# Mutating a minibinder against a PTS EIIA domain

The target is a bacterial PTS EIIA type-2 domain-containing protein.

Target sequence: MQLMEFIAASAILPDLKAETARGAIDEMVGQLVTIKAVAPKDRRKVVDAILRREKKGTTGFGNGVAIPHAKHEGVKGVVGLVARSASGIDFAALDRQPVHLIFLLLSNPDQPEQHLKAMEHIFRSIKNDNLRRFMCQASTRDELVDVLREADEDLG

Starting binder sequence: STRGQSPEQKADVQAALRAQIDRLTIEVNETKRHLERKGMLSPAVRREMEAITRRLVRIAREMMA

Predicted complex (target, then binder):
């Protein structure tokens, strides 16, 4: 499974406006509603589910990356969104650094293999220092799309 | 902090990373129970989930090194 198989180009936010983790999650889920990946009636439920998961332990794993995620019955398999914050967001990350890159993942609870495959690919990608650097330098949706496509081609 | 590279801070980050790997494992087990309740946890699905989880844990540990 490649990143661009579950992250649509329209689900890329290169200039996240939010300054808090809660605000960032709301902004990202709002984009998923806008592109019809999440039904409008489910917006609050999805935001709340992600925040409840985050409370169990930050997904700010370090190196400026966070992977907020939740189960959502309304998606088929998995749906992802990538966001970039130039200024950084306090995600209470494990290394105490601001988060600049956020991979949000929504997964159908009945299809966990797709969730696990998506998570594996995200982890494999963010392990690459060059990918993280190129993503942080990308300031437009098209630039981020190009960086992510190159990652899928194993640019590492 | 003026001591961002102290041995205690590195040990704290490593312990926190190990806790997050454990969290991922807990999430997999919760998902297995969900599938069992619905009669959807076949031996093939179980094997696939376990294989992916092992790879994911290995990648997470490599990020810690």
């Amino acid at each position: 499974m490649q990143l661009m198989e579950f992250i649509a180009a329209s689900a890329i936010l290169p200039d996240l406006k939010a300054e808090t983790a809660r605000g960032a999650i709301d902004e990202m889920v709002g984009q998923l509603v806008t592109i019809k990946a999440v039904a409008p009636k489910d917006r609050r439920k999805v935001v709340d589910a992600i925040l409840r998961r985050e409370k169990k332990g930050t997904t700010g794993f370090g190196n400026g990356v966070a992977i907020p995620h939740a189960k959502h019955e309304g998606v088929k398999g998995v749906v992802g969104l990538v966001a970039r914050s130039a200024s950084g967001i306090d995600f209470a990350a494990l290394d105490r650094q601001p988060v600049h890159l956020i991979f949000l993942l929504l997964s159908n609870p009945d299809q966990p293999e797709q969730h696990l495959k998506a998570m594996e690919h995200i982890f494999r990608s963010i392990k690459n220092d060059n990918l993280r650097r190129f993503m942080c330098q990308a300031s437009t949706r098209d630039e981020l799309v190009d960086v992510l496509r190159e990652a899928d081609e194993d640019l590492g | 902090s003026t001591r961002g590279q102290s041995p205690e801070q590195k040990a704290d980050v490593q312990a926190a990373l190990r806790a997050q790997i454990d969290r991922l494992t807990i999430e997999v087990n919760e998902t297995k129970r969900h599938l069992e309740r619905k009669g959807m946890l076949s031996p093939a699905v179980r094997r696939e989930m376990e294989a992916i989880t092992r790879r994911l844990v290995r990648i997470a540990r490599e990020m810690m090194a």

All structures and binding effects described here are computed predictions, not measurements.

## The middle of helix 1

Step 1 pairs E27G with T31Y. In the starting binder, Glu27 forms a salt bridge with target Arg53 and a hydrogen bond to target His69, while Thr31 rests on target Pro112. With both mutations, predicted binding drops sharply. No reliable bound structure emerges, so the lost polar contacts, a helix loosened by glycine and crowding by tyrosine all remain possible causes.

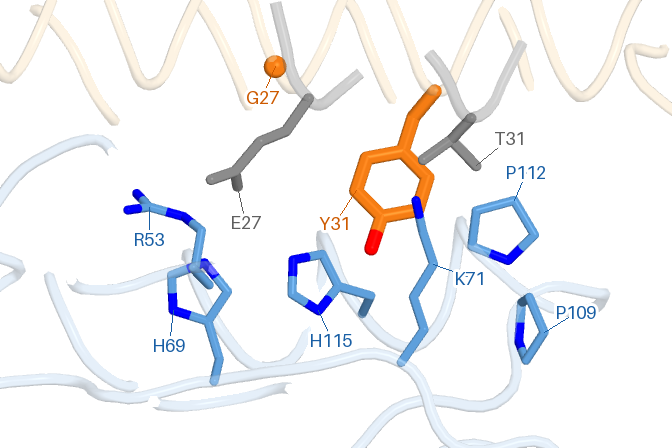
Binder mutations E27G and T31Y near target Arg53, His69 and Pro112, with old side chains in gray, new ones in orange and target residues in blue. These views use one predicted model apiece and draw its polar contacts as dashes; the discussion ignores those that don't recur across predictions.

Step 2 combines E27F, at the same glutamate, with L35H, which replaces a leucine lying against target Asp110 and Pro112. This variant is predicted to bind far worse, and its placement on the target is uncertain. Both variants so far remove binder Glu27, suggesting that its charge matters, although neither isolates it. The starting design remains the incumbent, the best so far.

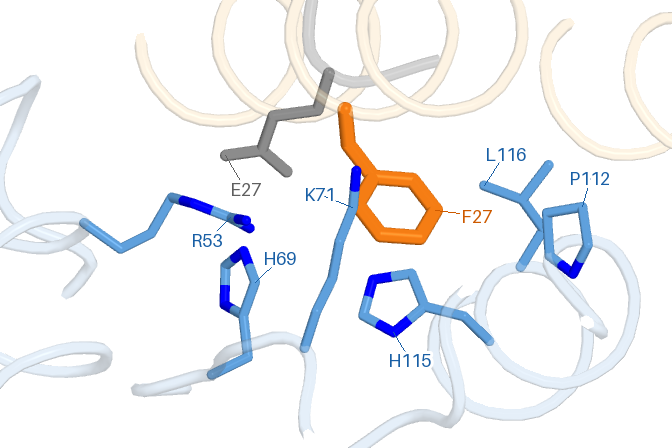
E27F on the binder, near target Arg53, His69 and Lys71.

## The target loops around Phe61 and Leu94

Step 3 makes Q20M in helix 1, where the glutamine touches target Gly57, Phe61 and Leu94. In silico, the mutation should raise affinity greatly. Binder Met20 contacts target Phe61 and Phe123, and nearby binder residues pick up contacts with target Phe61 and Asp95. A flexible, nonpolar side chain probably suits these rings better than an amide that is costly to remove from water. This variant becomes the incumbent.

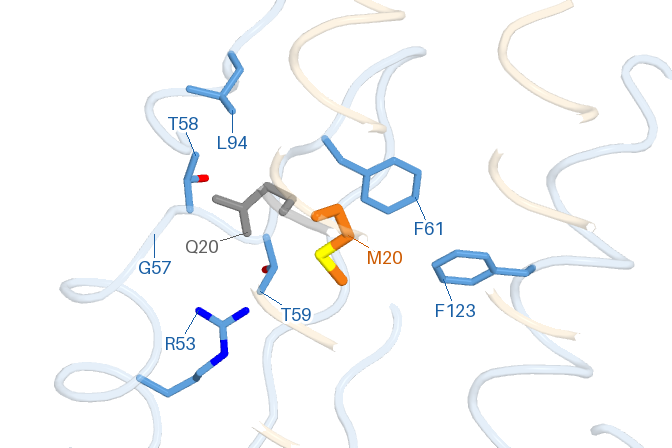
Q20M on the binder, with target Phe61, Leu94 and Phe123.

Step 4 adds A16R in helix 1 and A60M in helix 2. Binder Ala16 touches target Phe61 and Leu94, and binder Ala60 touches target Phe123. The predicted result is a gain in binding over the incumbent. The arginine hydrogen-bonds to the backbone of target Ala92 and Ala93, despite lying beside the like-charged target Arg96, while the methionine spans target Phe61 and Phe123. Either could supply the gain, and both are carried forward.

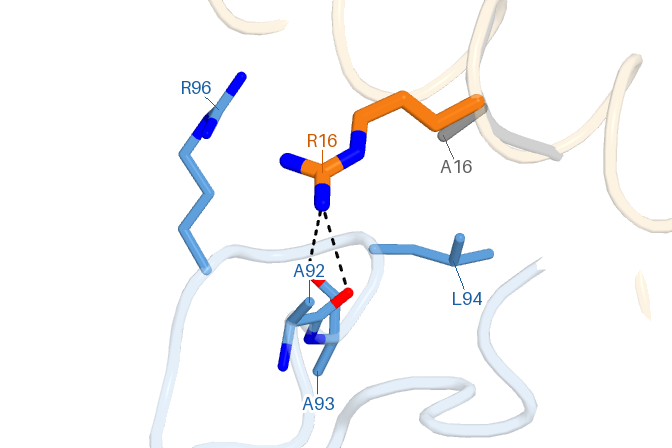
A16R near target Ala92, Ala93, Leu94 and Arg96, with the old binder laid onto the new pose.

Step 5 tries D12E and R23Q in helix 1. Binder Asp12 pairs with target Arg96, and binder Arg23 lies against the positive target residues Arg53 and Lys56. The prediction is essentially no change in binding. The glutamate preserves the salt bridge, and the glutamine touches only target Lys56, so reduced repulsion may offset lost packing. Neither mutation is kept.

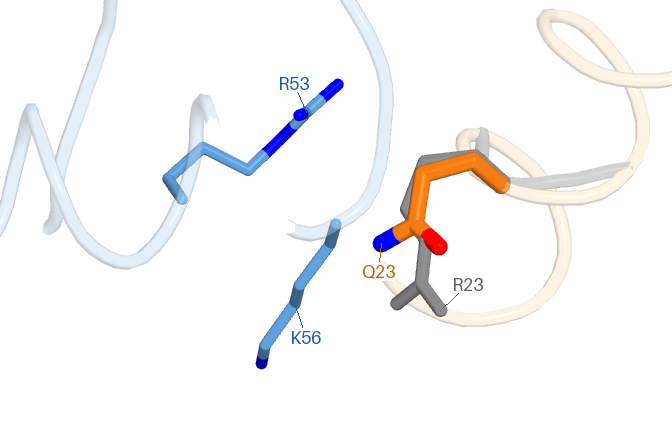
R23Q on the binder, beside target Arg53 and Lys56.

Step 6 combines R3Y, in a binder loop with no lasting target contact, and R16W, which replaces the arginine bonded to target Ala92 and Ala93. Relative to the incumbent, the pair weakens the predicted association and is set aside. Binder Tyr3 stays unengaged, while Trp16 lies on target Leu94 and Asp95 and bonds to the former's backbone. That bond seems a poor substitute for those of arginine.

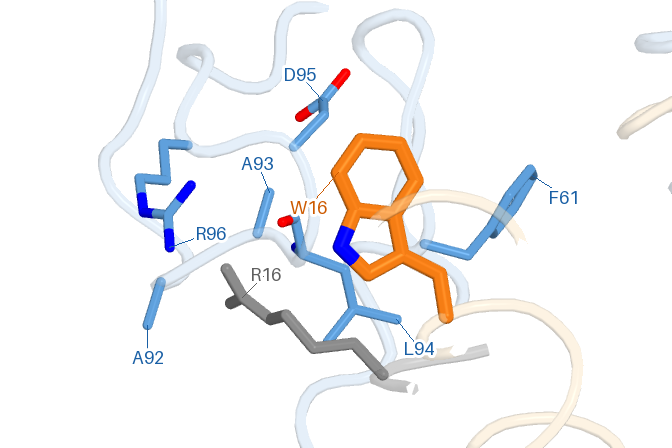
R16W on the binder, along the target loop from Ala92 to Arg96.

## Charged patches from target Asp110 to Lys127

Step 7 introduces K38Y near the end of helix 1, where the lysine forms a salt bridge with target Asp110. Predicted binding stays about level with the incumbent, which is retained. The tyrosine finds no steady partner, so the lost bridge probably contributes little, as is common for ion pairs exposed to water.

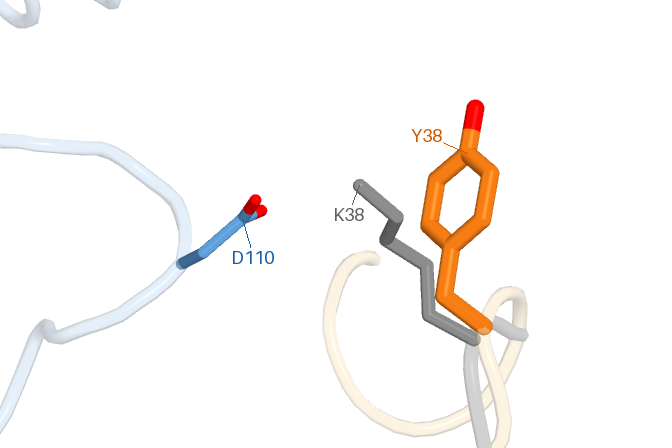
K38Y on the binder, with target Asp110.

Step 8 makes I52L and E62K in helix 2. Binder Ile52 sits against target Leu116, Lys117 and Glu120, and binder Glu62 pairs with target Lys127. The variant is expected to bind much as the incumbent does, and it is not adopted. The leucine trades target Glu120 for Glu113, and the new lysine makes no lasting contact. This salt bridge also looks dispensable, unless the two mutations cancel.

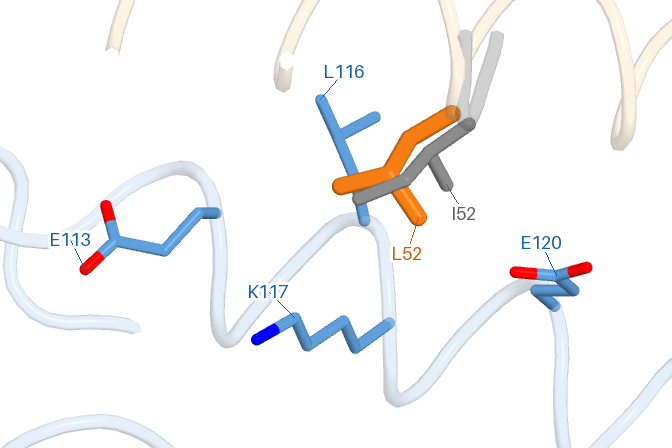
I52L on the binder, among target Glu113, Leu116, Lys117 and Glu120.

## Binder positions 16 and 20

Step 9 tests R16N alone, replacing the arginine that reaches the backbone of target Ala92 and Ala93. By computation, it should lower affinity, so the incumbent stands. The asparagine touches only target Leu94. Binder Leu17 also loses target Leu94, and binder Met20 loses target Thr58 and Thr59. Arginine's length and hydrogen-bond donors probably help seat this whole stretch of helix.

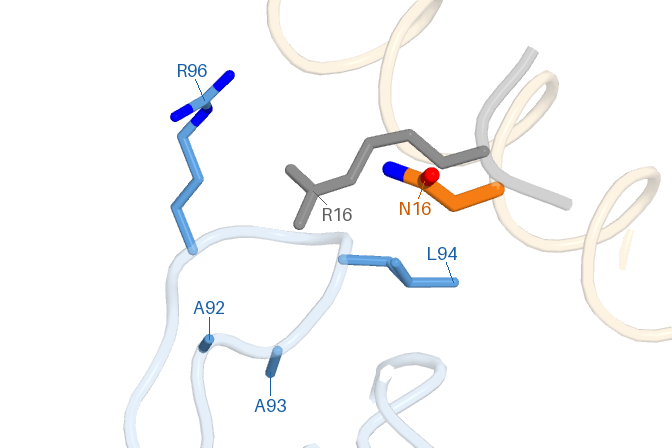
R16N on the binder, near target Ala92, Ala93 and Leu94.

Step 10 examines M20H, where the methionine now lies against target Thr58, Thr59, Phe61 and Leu94. Predicted binding comes out roughly at parity with the incumbent. The histidine keeps contact with target Phe61 and Leu94 and hydrogen-bonds to the backbone of target Thr58, which may repay the cost of burying a polar ring. Methionine stays.

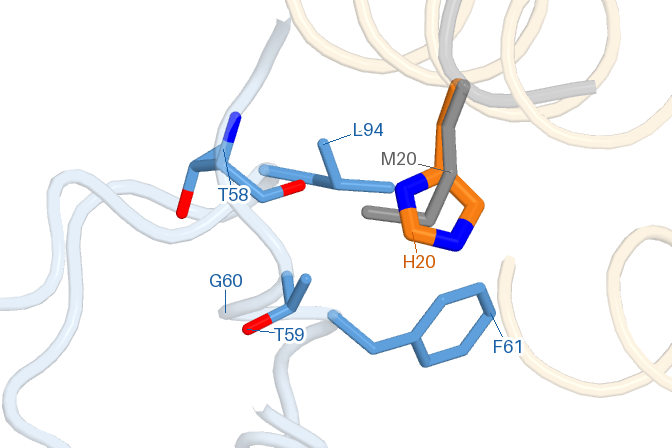
M20H on the binder, with target Thr58, Phe61 and Leu94.

Step 11 puts M20F into the same site between the target loops. The model gives no appreciable change in binding, and methionine again stays. The phenylalanine touches target Thr59, Phe61, Leu94 and Phe123, suggesting that the site accepts several shapes that pack well against its nonpolar residues.

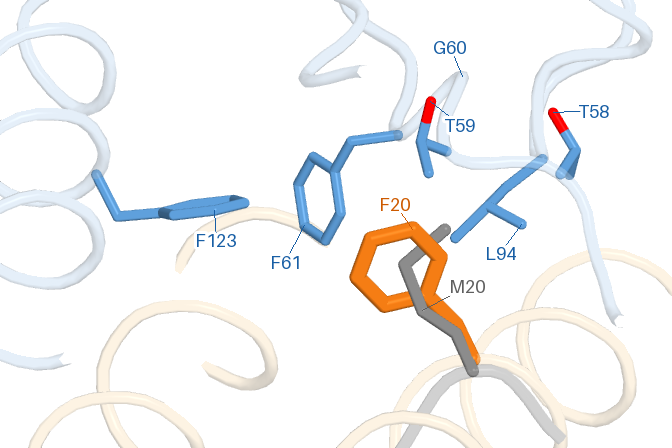
M20F on the binder, with target Thr59, Phe61, Leu94 and Phe123.

Step 12 replaces the same methionine, beside target Phe61 and Leu94, through M20K. Relative to the incumbent, this greatly weakens the predicted association and is discarded. The complex cannot be modelled with confidence. Because lysine resembles methionine in length and flexibility, the likely cause is the cost of burying its charge.

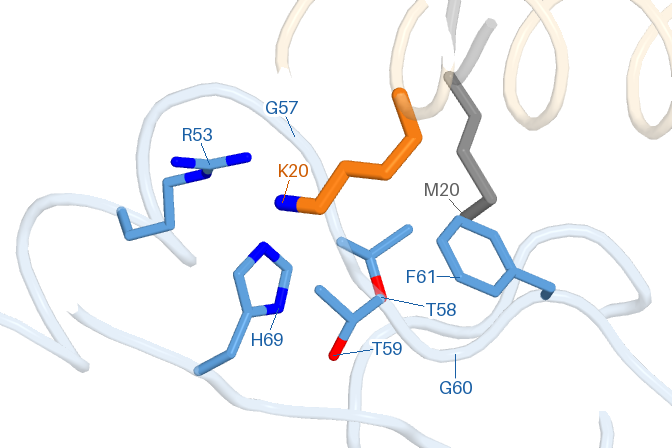
M20K on the binder, near target Arg53, Thr58, Thr59 and Phe61.

## Both helices around target Phe61

Step 13 joins H34V in helix 1 with M63W in helix 2. Binder His34 touches target Pro109 and hydrogen-bonds to target Asp110, while binder Met63 contacts target Phe61, Ile126 and Lys127. Predicted binding goes down, and neither mutation is kept. The valine loses hold of the target, whereas the tryptophan spreads further, reaching target Asn63, Phe123 and Arg132. The lost histidine may outweigh that added surface, or the tryptophan may itself fit poorly.

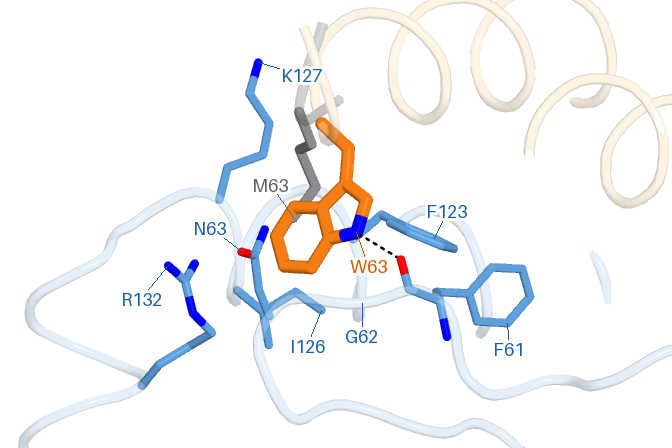
M63W on the binder, with target Phe61, Asn63, Phe123, Ile126 and Arg132.

Step 14 makes M60I, at the methionine spanning target Phe61 and Phe123. The variant is predicted to bind worse, leaving the incumbent in place. The isoleucine touches only target Phe123, and binder Met63 and Met64 also lose target Phe61. A shorter, branched side chain apparently cannot cover both rings.

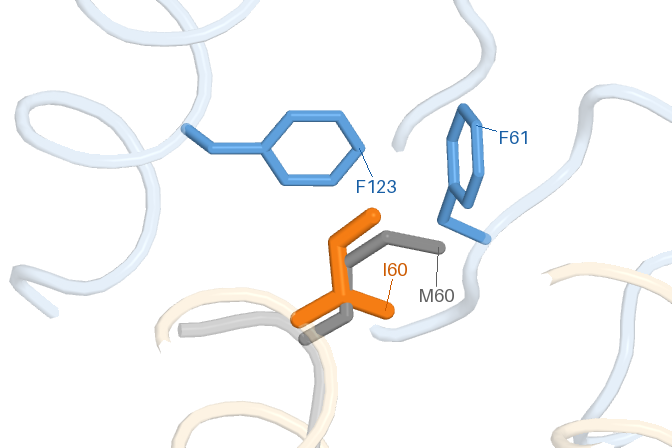
M60I on the binder, beside target Phe61 and Phe123.

Step 15 combines R16Q and R23M, replacing the arginine bonded to target Ala92 and Ala93 and the one beside target Arg53 and Lys56. In silico, the pair should lower affinity, and it is not retained. The glutamine touches target Leu94 and Asp95 without the backbone bonds, while the methionine turns to target Gly57 and Phe61. Given step 9, losing binder Arg16 is the likelier cause.

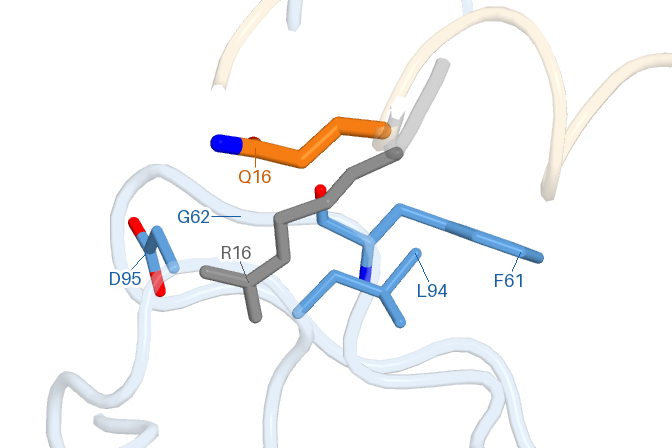
R16Q near target Phe61, Leu94 and Asp95, with the old binder laid onto the new pose.

## The surface around target Pro112

Step 16 pairs Q5M, in a binder loop without stable target contact, with T31D, where the helix 1 threonine rests on target Pro112. The computed result is a gain in binding over the incumbent, and both mutations are kept. The aspartate retains that packing and adds a salt bridge to target Lys71, while the methionine only grazes target Asp95. The new ion pair is a plausible explanation, but neither mutation is tested alone.

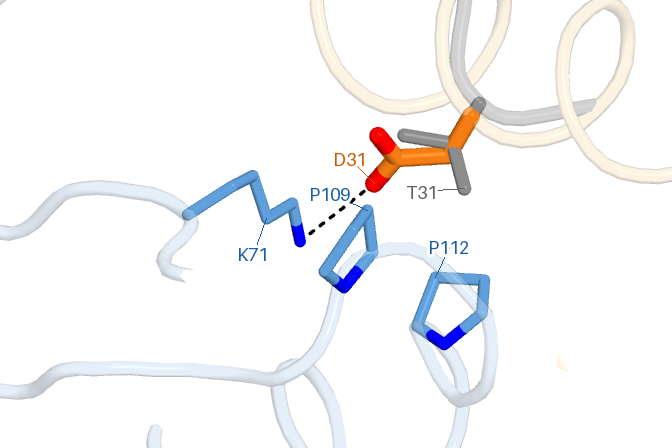
T31D on the binder, with target Lys71, Pro109 and Pro112.

## The whole interface

The best design of the series carries Q5M, A16R, Q20M, T31D and A60M. Its complex is modelled with confidence, and it is predicted to bind far better than the start.

Final binder sequence: STRGMSPEQKADVQARLRAMIDRLTIEVNEDKRHLERKGMLSPAVRREMEAITRRLVRIMREMMA

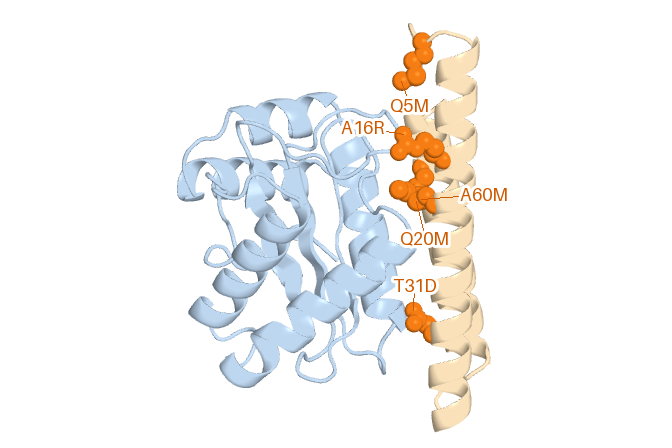
The final complex, with the target in pale blue, the binder in pale orange and side chains that differ from the start as orange spheres.

The predictions favor a binder that covers target Phe61, Leu94 and Phe123 with side chains from both helices. At binder position 20, methionine, phenylalanine and histidine serve about equally, whereas glutamine and lysine fare far worse than methionine. At position 60, methionine is preferred to isoleucine, probably because it reaches both target rings.

Around this core, the predictions favor well-placed polar groups: binder Arg16 for the backbone of target Ala92 and Ala93 and, on evidence from paired mutations only, binder Glu27 for target Arg53 and His69, binder Asp31 for target Lys71, and perhaps binder His34 for target Asp110. Binder positions 12, 23, 38, 52 and 62 appear more tolerant. The changes to avoid are a positive charge at position 20, shorter side chains at 16 or 60 and, less certainly, tryptophan at 16 or removal of the acid at 27.